Client: What is the target, and where does the binder sit?

Consultant: It is an archaeal thioredoxin, a small redox protein. The site covers a short helix, the loop after it and a nearby strand.

Client: These are the starting sequences.

Target: MKIKVYGSSGCEKCSSLKEKIEEVIDELDNEKQLKVEKIEDMAEMASKGIMSTPAVSISGEVKFRGRLPSKEEIREELI

Binder, an 89-residue minibinder: PPEEIEELLKGPLSEKDILRVLRFMKRALKKAEKKYKKLAPIFRAMAKQIEEDEENPEEVEEEEVKQMYSFIEKLFKKNGIPSMVEILN

In silico complex, binder last:
């Protein structure tokens, strides 16, 4: 399971979202080694149809785009 | 006409305006797909997402549409492609 956060290096919301997802992963205390990767490349974003940030993909599927999900929303996608 | 979309984006967007801008962006991306083969898969993916947004326009916010427009223009400029208005003229 690969988790990717999409947004430019200057996107504070995107960095905050990465930290929030990492907090949820720690809280789950599951046996999966889940890592969060930040993607800043416009071509990679565009290839996924991502034209607004922040956005999140999980196992190659975009789950959130153009808004900040809550911890509970993130938790539901990781369970 | 294409130039009217740029004026529309300078102000607030009604739900009807959002749909107009989505359709405009889709038309531009589909034309770019035909003209710029190297990037065609990327433009196709972007157009497909816009088609999904057209099906659920109530879930698309004004700021999101403006970000999408800016993203496409930035991507075109980065790759030496004329603006969406120029492509459709």
């Amino acid at each position: 399971m690969k988790i990717k956060v999409y947004g430019s290096s200057g996107c504070e919301k995107c960095s905050s979202l990465k930290e929030k997802i990492e907090e949820v992963i720690d809280e789950l205390d599951n046996e999966k080694q889940l890592k969060v990767e930040k993607i800043e490349d416009m071509a990679e974003m565009a290839s996924k149809g991502i034209m607004s940030t922040p956005a999140v993909s999980i196992s190659g599927e975009v789950k959130f785009r153009g808004r900040l999900p809550s911890k509970e929303e993130i938790r539901e996608e990781l369970i | 006409p294409p130039e009217e979309i740029e004026e529309l984006l300078k102000g607030p967007l009604s739900e009807k305006d959002i749909l107009r801008v989505l359709r405009f962006m889709k038309r531009a991306l589909k034309k770019a797909e035909k003209k710029y083969k190297k990037l065609a898969p990327i433009f196709r993916a972007m157009a497909k997402q816009i088609e999904e947004d057209e099906e659920n326009p109530e879930e698309v916010e004004e700021e999101e549409v403006k970000q999408m427009y800016s993203f496409i223009e930035k991507l075109f400029k980065k790759n030496g492609i004329p603006s969406m208005v120029e492509i459709l003229n």

How do they meet?

Consultant: The binder's third and fourth helices lie against the target's Met42 to Ser52, with Arg65 alongside. Every structure and outcome here is a computer prediction, and no binding has been measured.

Client: The first round changes the binder's Gln49 to Tyr, Phe71 to Tyr and Lys78 to Arg. What happens?

Consultant: The modelled interaction gets much weaker, with no reliable placement of the binder. Gln49 originally hydrogen-bonds to target Arg65, Phe71 lies against target Met42, Met45, Ala46 and Met51, and Lys78 only grazes Met42. Disturbing two central positions may be the cost. The starting design remains the current lead.

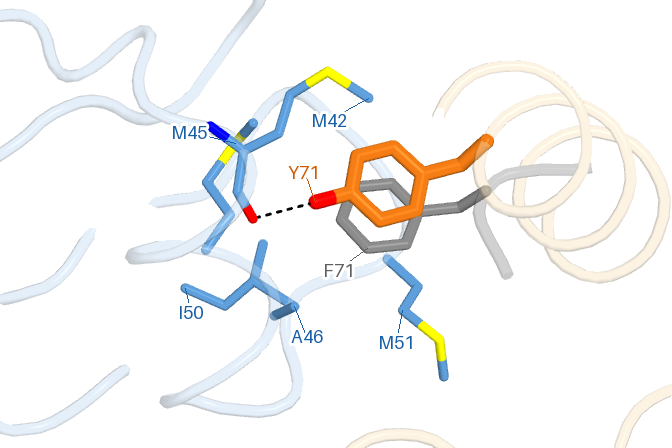
Phe71 to Tyr near target Met42, Met45, Ala46 and Met51, with the old side chain gray, the new one orange and target residues blue. Dashes in these pictures mark polar contacts in a single prediction; the discussion ignores those that don't recur across predictions.

Client: What about Ala45 to Leu with Leu75 to Met?

Consultant: The predicted interaction weakens, so both are dropped. Alanine rests on target Ser47, which the larger leucine hardly reaches, and position 75 trades target Met42 for Ala46. Binder Ile42 also loses target Ala43.

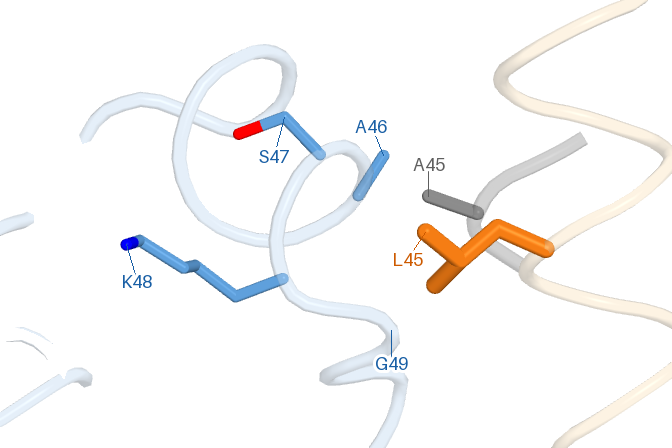
Ala45 to Leu beside target Ala46 and Ser47.

Client: And Ile42 to Leu with Leu75 to Phe?

Consultant: This gives a stronger modelled interaction and becomes the current lead. Leu42 keeps target Ala43 and exchanges Ala46 for Ser47, while Phe75 spans both Met42 and Ala46. The broad ring plausibly covers this nonpolar patch better, though either substitution could be responsible.

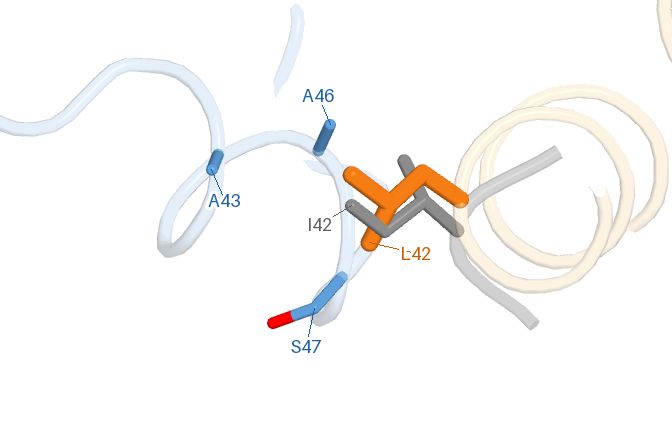
Ile42 to Leu beside target Ala43, Ala46 and Ser47.

Client: Next come Glu64 to Lys and Phe71 to Tyr.

Consultant: The interaction comes out weaker in the model, and neither stays. Tyrosine adds hydrogen bonding to the target backbone at Met42 and Ala46, but binder Gln67 loses its bond to the backbone of target Thr53. Lys64 also gives up glutamate's faint contact with target Arg65, perhaps through charge repulsion.

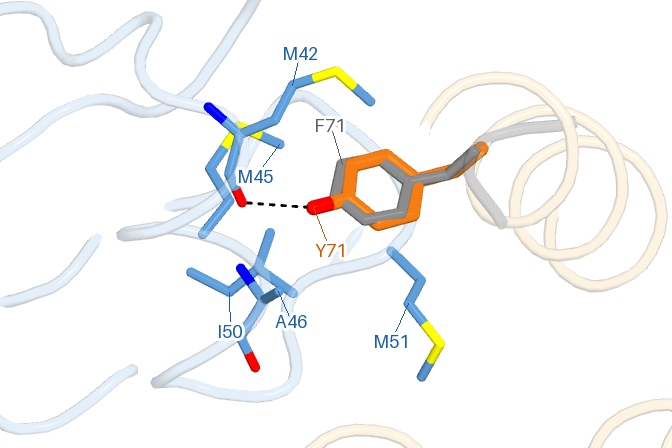
Phe71 to Tyr near target Met42, Met45, Ala46 and Met51.

Client: How do Gln67 to Asp and Lys74 to Arg fare?

Consultant: Predicted strength is about the same, so the current lead stands. Aspartate hydrogen-bonds to target Ser52 in place of Thr53, possibly an even trade, and arginine meets target Met42 as lysine does.

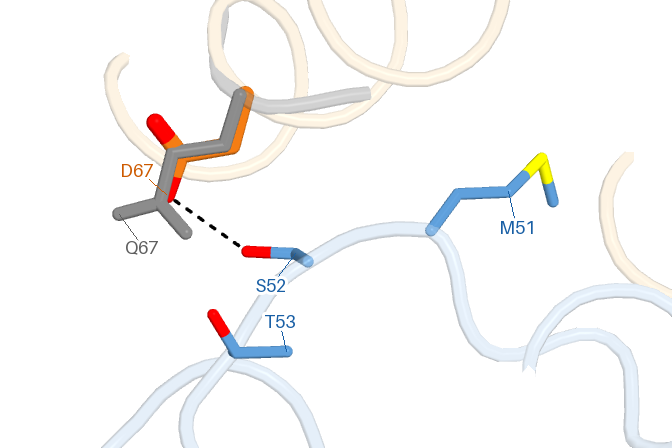
Gln67 to Asp beside target Ser52 and Thr53.

Client: Suppose we change Gln49 to Glu, Ile72 to Leu and Phe75 to Lys?

Consultant: The modelled interaction becomes far weaker, and the binder's position is uncertain. Gln49 and Ile72 both contact target Met51 in the current lead, which we keep. Replacing Phe75 with a charged residue at the nonpolar Met42 and Ala46 patch is one plausible cause.

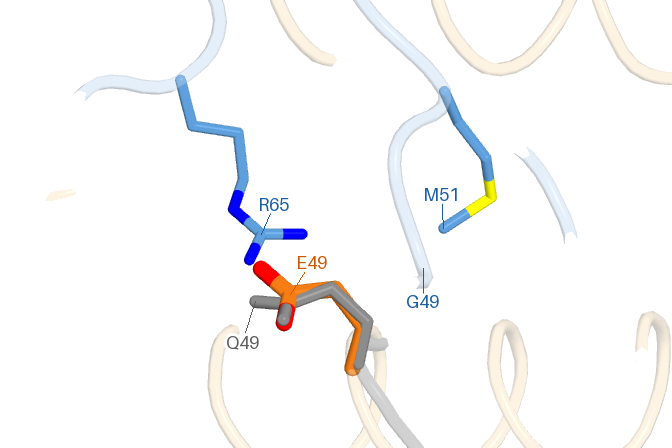
Gln49 to Glu, laid onto the earlier pose, near target Gly49, Met51 and Arg65.

Client: What follows from Leu42 to Pro and Phe71 to Met?

Consultant: A weaker predicted interaction, so neither is kept. Proline, which tends to disturb helices, meets target Ala46 instead of Ala43 and Ser47. Methionine retains target Ala46 and Met51 but loses the ring's contacts with Met42 and Met45.

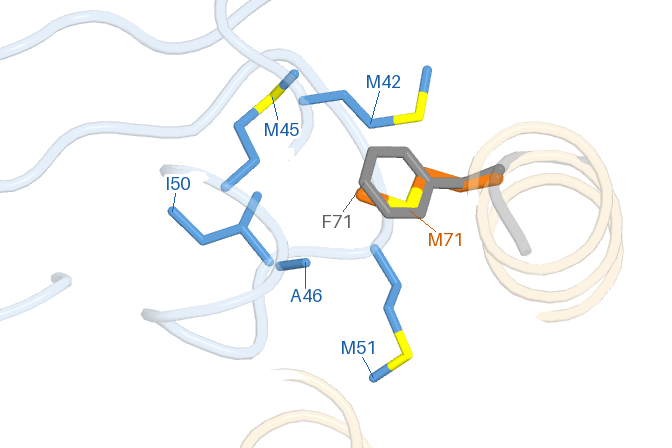
Phe71 to Met near target Met42, Met45, Ala46 and Met51.

Client: Now Met46 to Val, Glu63 to Gln and Phe75 to Leu.

Consultant: These weaken the modelled interaction and are set aside. Valine still reaches target Ala46 and Met51, and position 63 has no lasting contact either way. Leu75 only brushes target Met42 and Ala46, again suggesting the ring matters. Binder Glu64 gains a backbone hydrogen bond to target Ser52, while Gln67 loses its bond to Thr53.

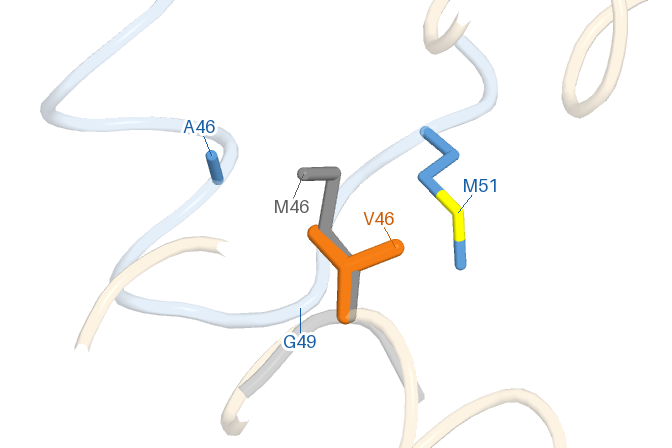
Met46 to Val beside target Ala46 and Met51.

Client: What do Glu3 to Gln and Glu64 to Gln do?

Consultant: The predicted interaction gets stronger, and both enter the current lead. Glu64 only skims target Ser52 and Arg65, whereas Gln64 hydrogen-bonds to the Arg65 backbone and rests against Gly66. An amide can donate a hydrogen bond, which a carboxylate cannot. Position 3 makes no steady contact, so Gln64 is the likelier contributor.

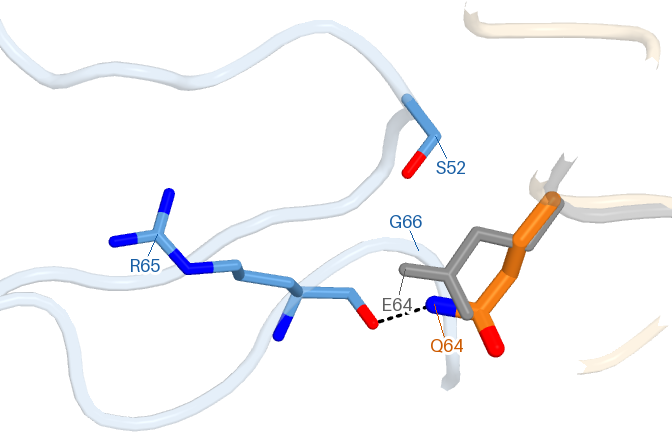
Glu64 to Gln near target Ser52, Arg65 and Gly66.

Client: And Glu59 to Lys with Lys74 to Gln?

Consultant: The model shows little change in strength, and we adopt neither. Position 59, in a loop, stays clear of the target, and either residue at 74 just grazes target Met42.

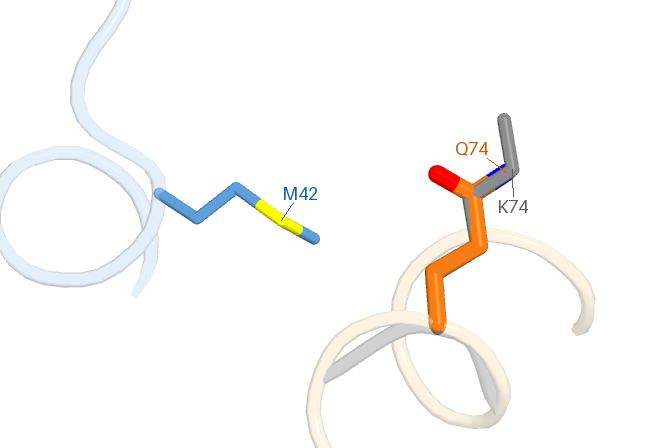
Lys74 to Gln beside target Met42.

Client: How about Gln49 to Leu and Phe71 to Trp?

Consultant: The modelled interaction is much weaker, so both are discarded. Each keeps its neighbours, but leucine cannot hydrogen-bond to target Arg65, and binder Gln64 and Gln67 lose their bonds to the target backbone. The bulkier ring may shift the fit. A new salt bridge from binder Asp53 to Arg65 does not compensate.

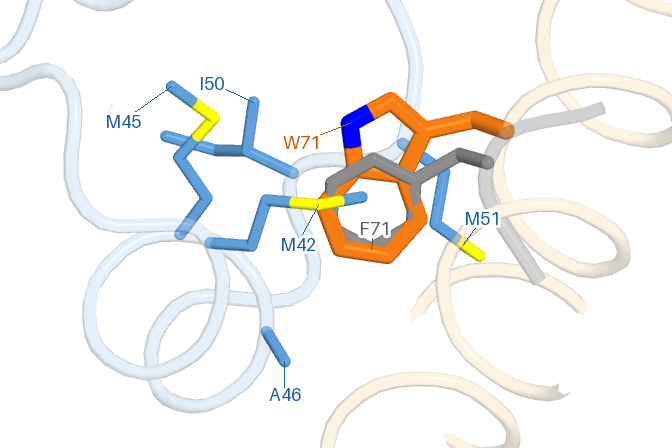
Phe71 to Trp near target Met42, Met45, Ala46 and Met51.

Client: The next round has Asn56 to Lys and Met68 to Ser.

Consultant: The predicted interaction holds roughly steady, as does the current lead. Position 56 has no stable contact. Serine loses methionine's packing against target Met51 but preserves the hydrogen bond between their backbones, so this side chain seems dispensable.

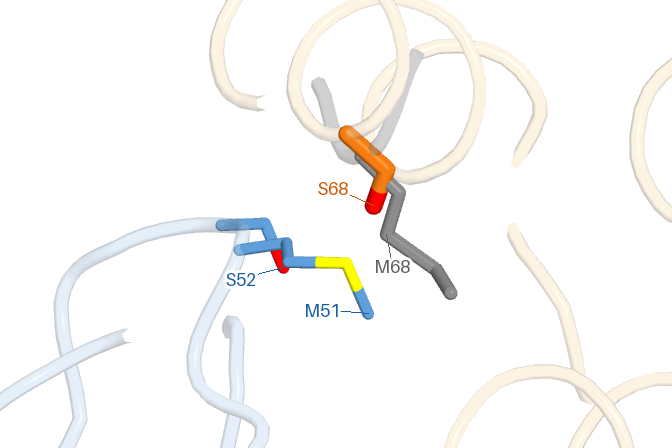
Met68 to Ser beside target Met51 and Ser52.

Client: What of Lys74 to Trp with Phe75 to Ile?

Consultant: Modelled strength falls sharply, with no dependable binding arrangement, and neither is retained. Lys74 only skirts target Met42, while Phe75 covers it and Ala46. Branched isoleucine may cover that patch poorly, or tryptophan may crowd it.

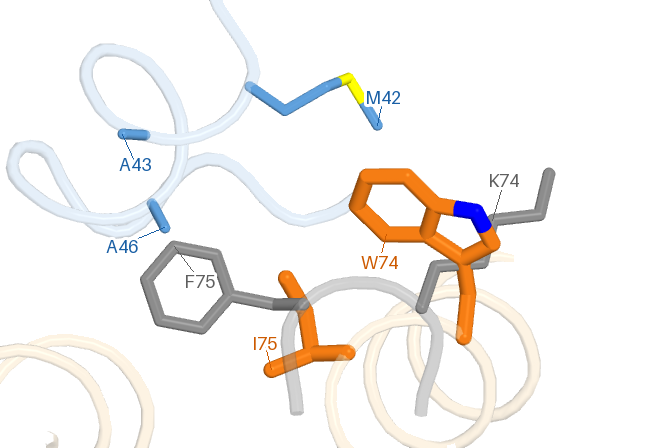
Phe75 to Ile and Lys74 to Trp near target Met42, Ala43 and Ala46.

Client: Then Pro1 to Gly, Gln49 to Thr and Ile50 to Ala?

Consultant: Together they strengthen the predicted interaction and form the new current lead. Thr49 keeps glutamine's neighbours but hydrogen-bonds to the backbone of target Gly49 rather than to Arg65, which now forms a salt bridge with binder Asp53. Ala50 largely withdraws from target Met51, binder Lys74 settles against target Met42, and position 1 stays out of contact. The smaller side chains may allow a better fit.

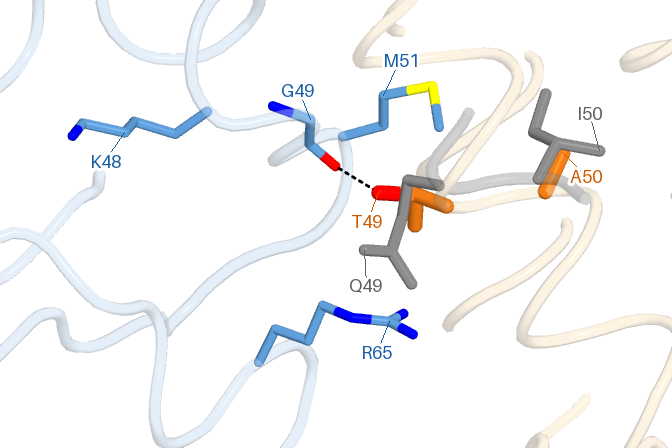
Gln49 to Thr and Ile50 to Ala near target Gly49, Met51 and Arg65.

Client: What happens with Lys37 to Pro, Thr49 to Gln and Glu52 to Ile?

Consultant: The modelled interaction is essentially unchanged, so the current lead stays. Gln49 regains its hydrogen bond to target Arg65, and binder Asp53 loses the salt bridge, suggesting two comparable ways to engage that arginine. Ile52 loses glutamate's faint touch on Arg65, and position 37 makes no steady contact. Threonine alone therefore may not explain the previous gain.

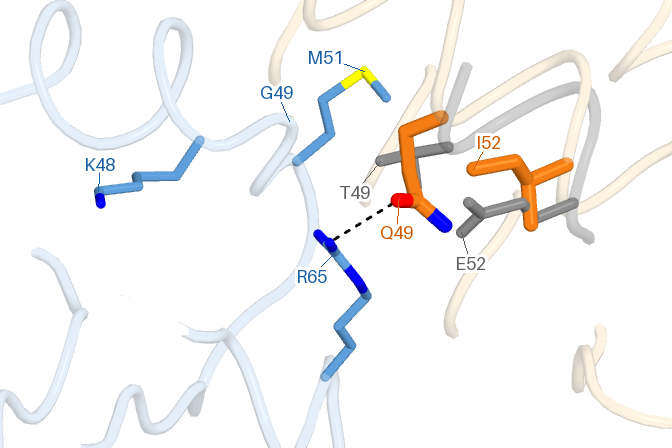
Thr49 to Gln and Glu52 to Ile near target Gly49, Met51 and Arg65.

Client: And Leu29 to Ala, Leu42 to Met and Phe71 to Tyr?

Consultant: Here the predicted interaction gets weaker, and none carries forward. Position 42 keeps its contacts, but Ala29 loses a slight one with target Met51. Tyrosine again bonds to the target backbone while losing Met45, and binder Ala45 leaves target Ser47. Burying a hydroxyl may cost more than its bonds repay.

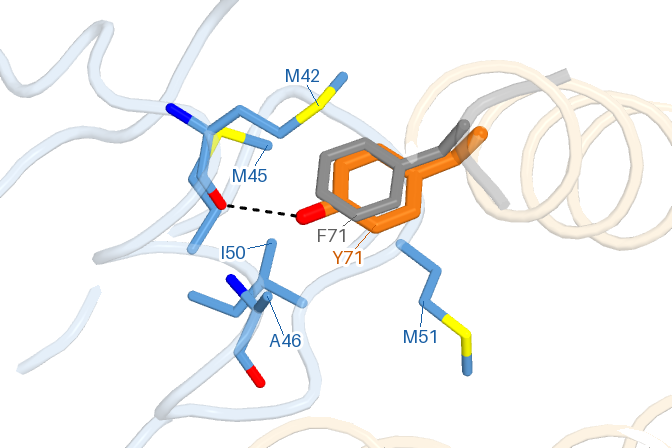
Phe71 to Tyr near target Met42, Met45, Ala46 and Met51.

Client: How do Ala45 to Thr, Met46 to Ile and Asp53 to Tyr do?

Consultant: They make the modelled interaction far weaker and are left behind. Tyr53 cannot form the salt bridge with target Arg65, and Thr45 replaces alanine's close fit on target Ser47 with glancing contacts. Ile46 adds target Gly49 and binder Phe75 adds target Ala43, evidently without making up the loss.

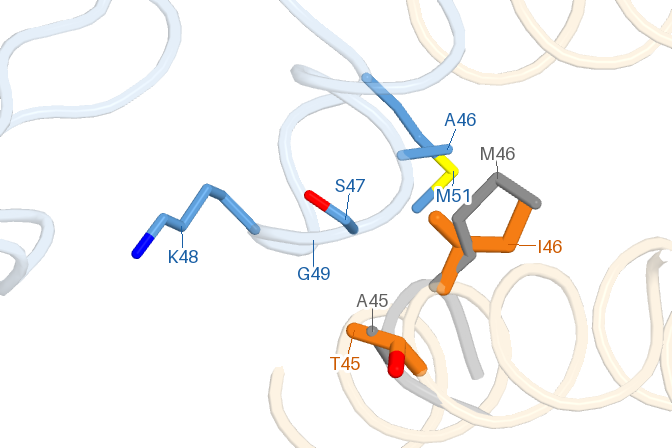
Met46 to Ile and Ala45 to Thr near target Ala46, Ser47, Gly49 and Met51.

Client: What about Ala50 to Lys, Phe71 to Tyr and Phe75 to Asp?

Consultant: The predicted interaction weakens greatly, leaving no trustworthy pose, so we keep the current lead. The substitutions put a charge near target Met51, and a hydroxyl and another charge where both rings meet target Met42 and Ala46. That probably suits this oily surface poorly.

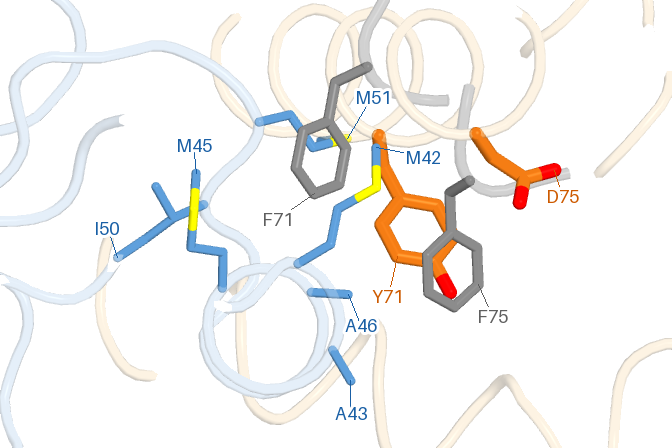
Phe71 to Tyr and Phe75 to Asp, laid onto the earlier pose, near target Met42, Ala46 and Met51.

Client: And Gln67 to Asp with Met68 to Trp?

Consultant: The result is a much weaker modelled interaction, and both are dropped. Asp67 loses the bond to target Thr53. Trp68 still meets target Met51, but binder Thr49, Phe71 and Lys74 each lose a contact. Since an earlier Asp67 variant changes little, tryptophan's bulk is the likelier cause.

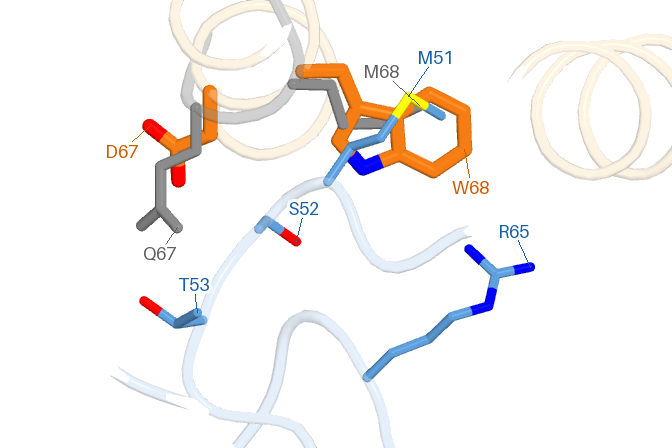
Met68 to Trp and Gln67 to Asp near target Met51, Ser52 and Thr53.

Client: Which design comes out best overall?

Consultant: The current lead, whose interface is confidently modelled and whose predicted interaction is far stronger than the starting design's. It carries Pro1 to Gly, Glu3 to Gln, Ile42 to Leu, Gln49 to Thr, Ile50 to Ala, Glu64 to Gln and Leu75 to Phe.

Its sequence is: GPQEIEELLKGPLSEKDILRVLRFMKRALKKAEKKYKKLAPLFRAMAKTAEEDEENPEEVEEEQVKQMYSFIEKFFKKNGIPSMVEILN

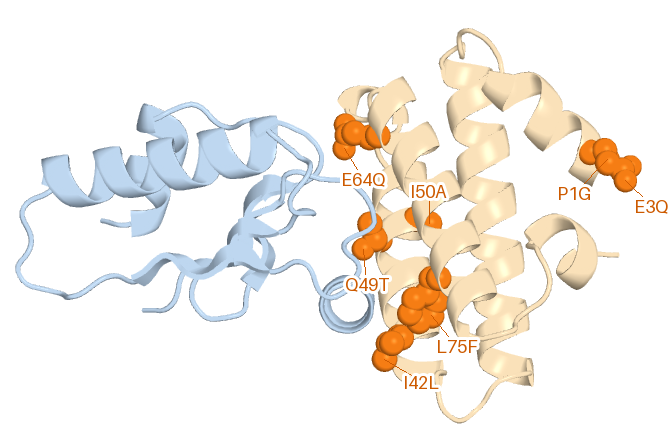
The whole final complex, with the target pale blue, the binder pale orange and side chains that differ from the start as orange spheres.

Client: So what does this target want from a binder?

Consultant: The predictions favor nonpolar cover for the target's Met42, Met45, Ala46 and Met51, supplied by binder Phe71 and Phe75 with Met46 and Ile72. Binder Leu42 and a small Ala45 fit against target Ser47.

Around that core they favor polar partners: binder Thr49 or Gln49 near target Gly49 and Arg65, Asp53 for Arg65, Gln64 beside Gly66, and Gln67 for the Thr53 backbone.

They disfavor replacing either phenylalanine, especially with a charge at 75, enlarging Ala45, or putting tryptophan at 68. Because the substitutions come in groups, each of these preferences remains an inference.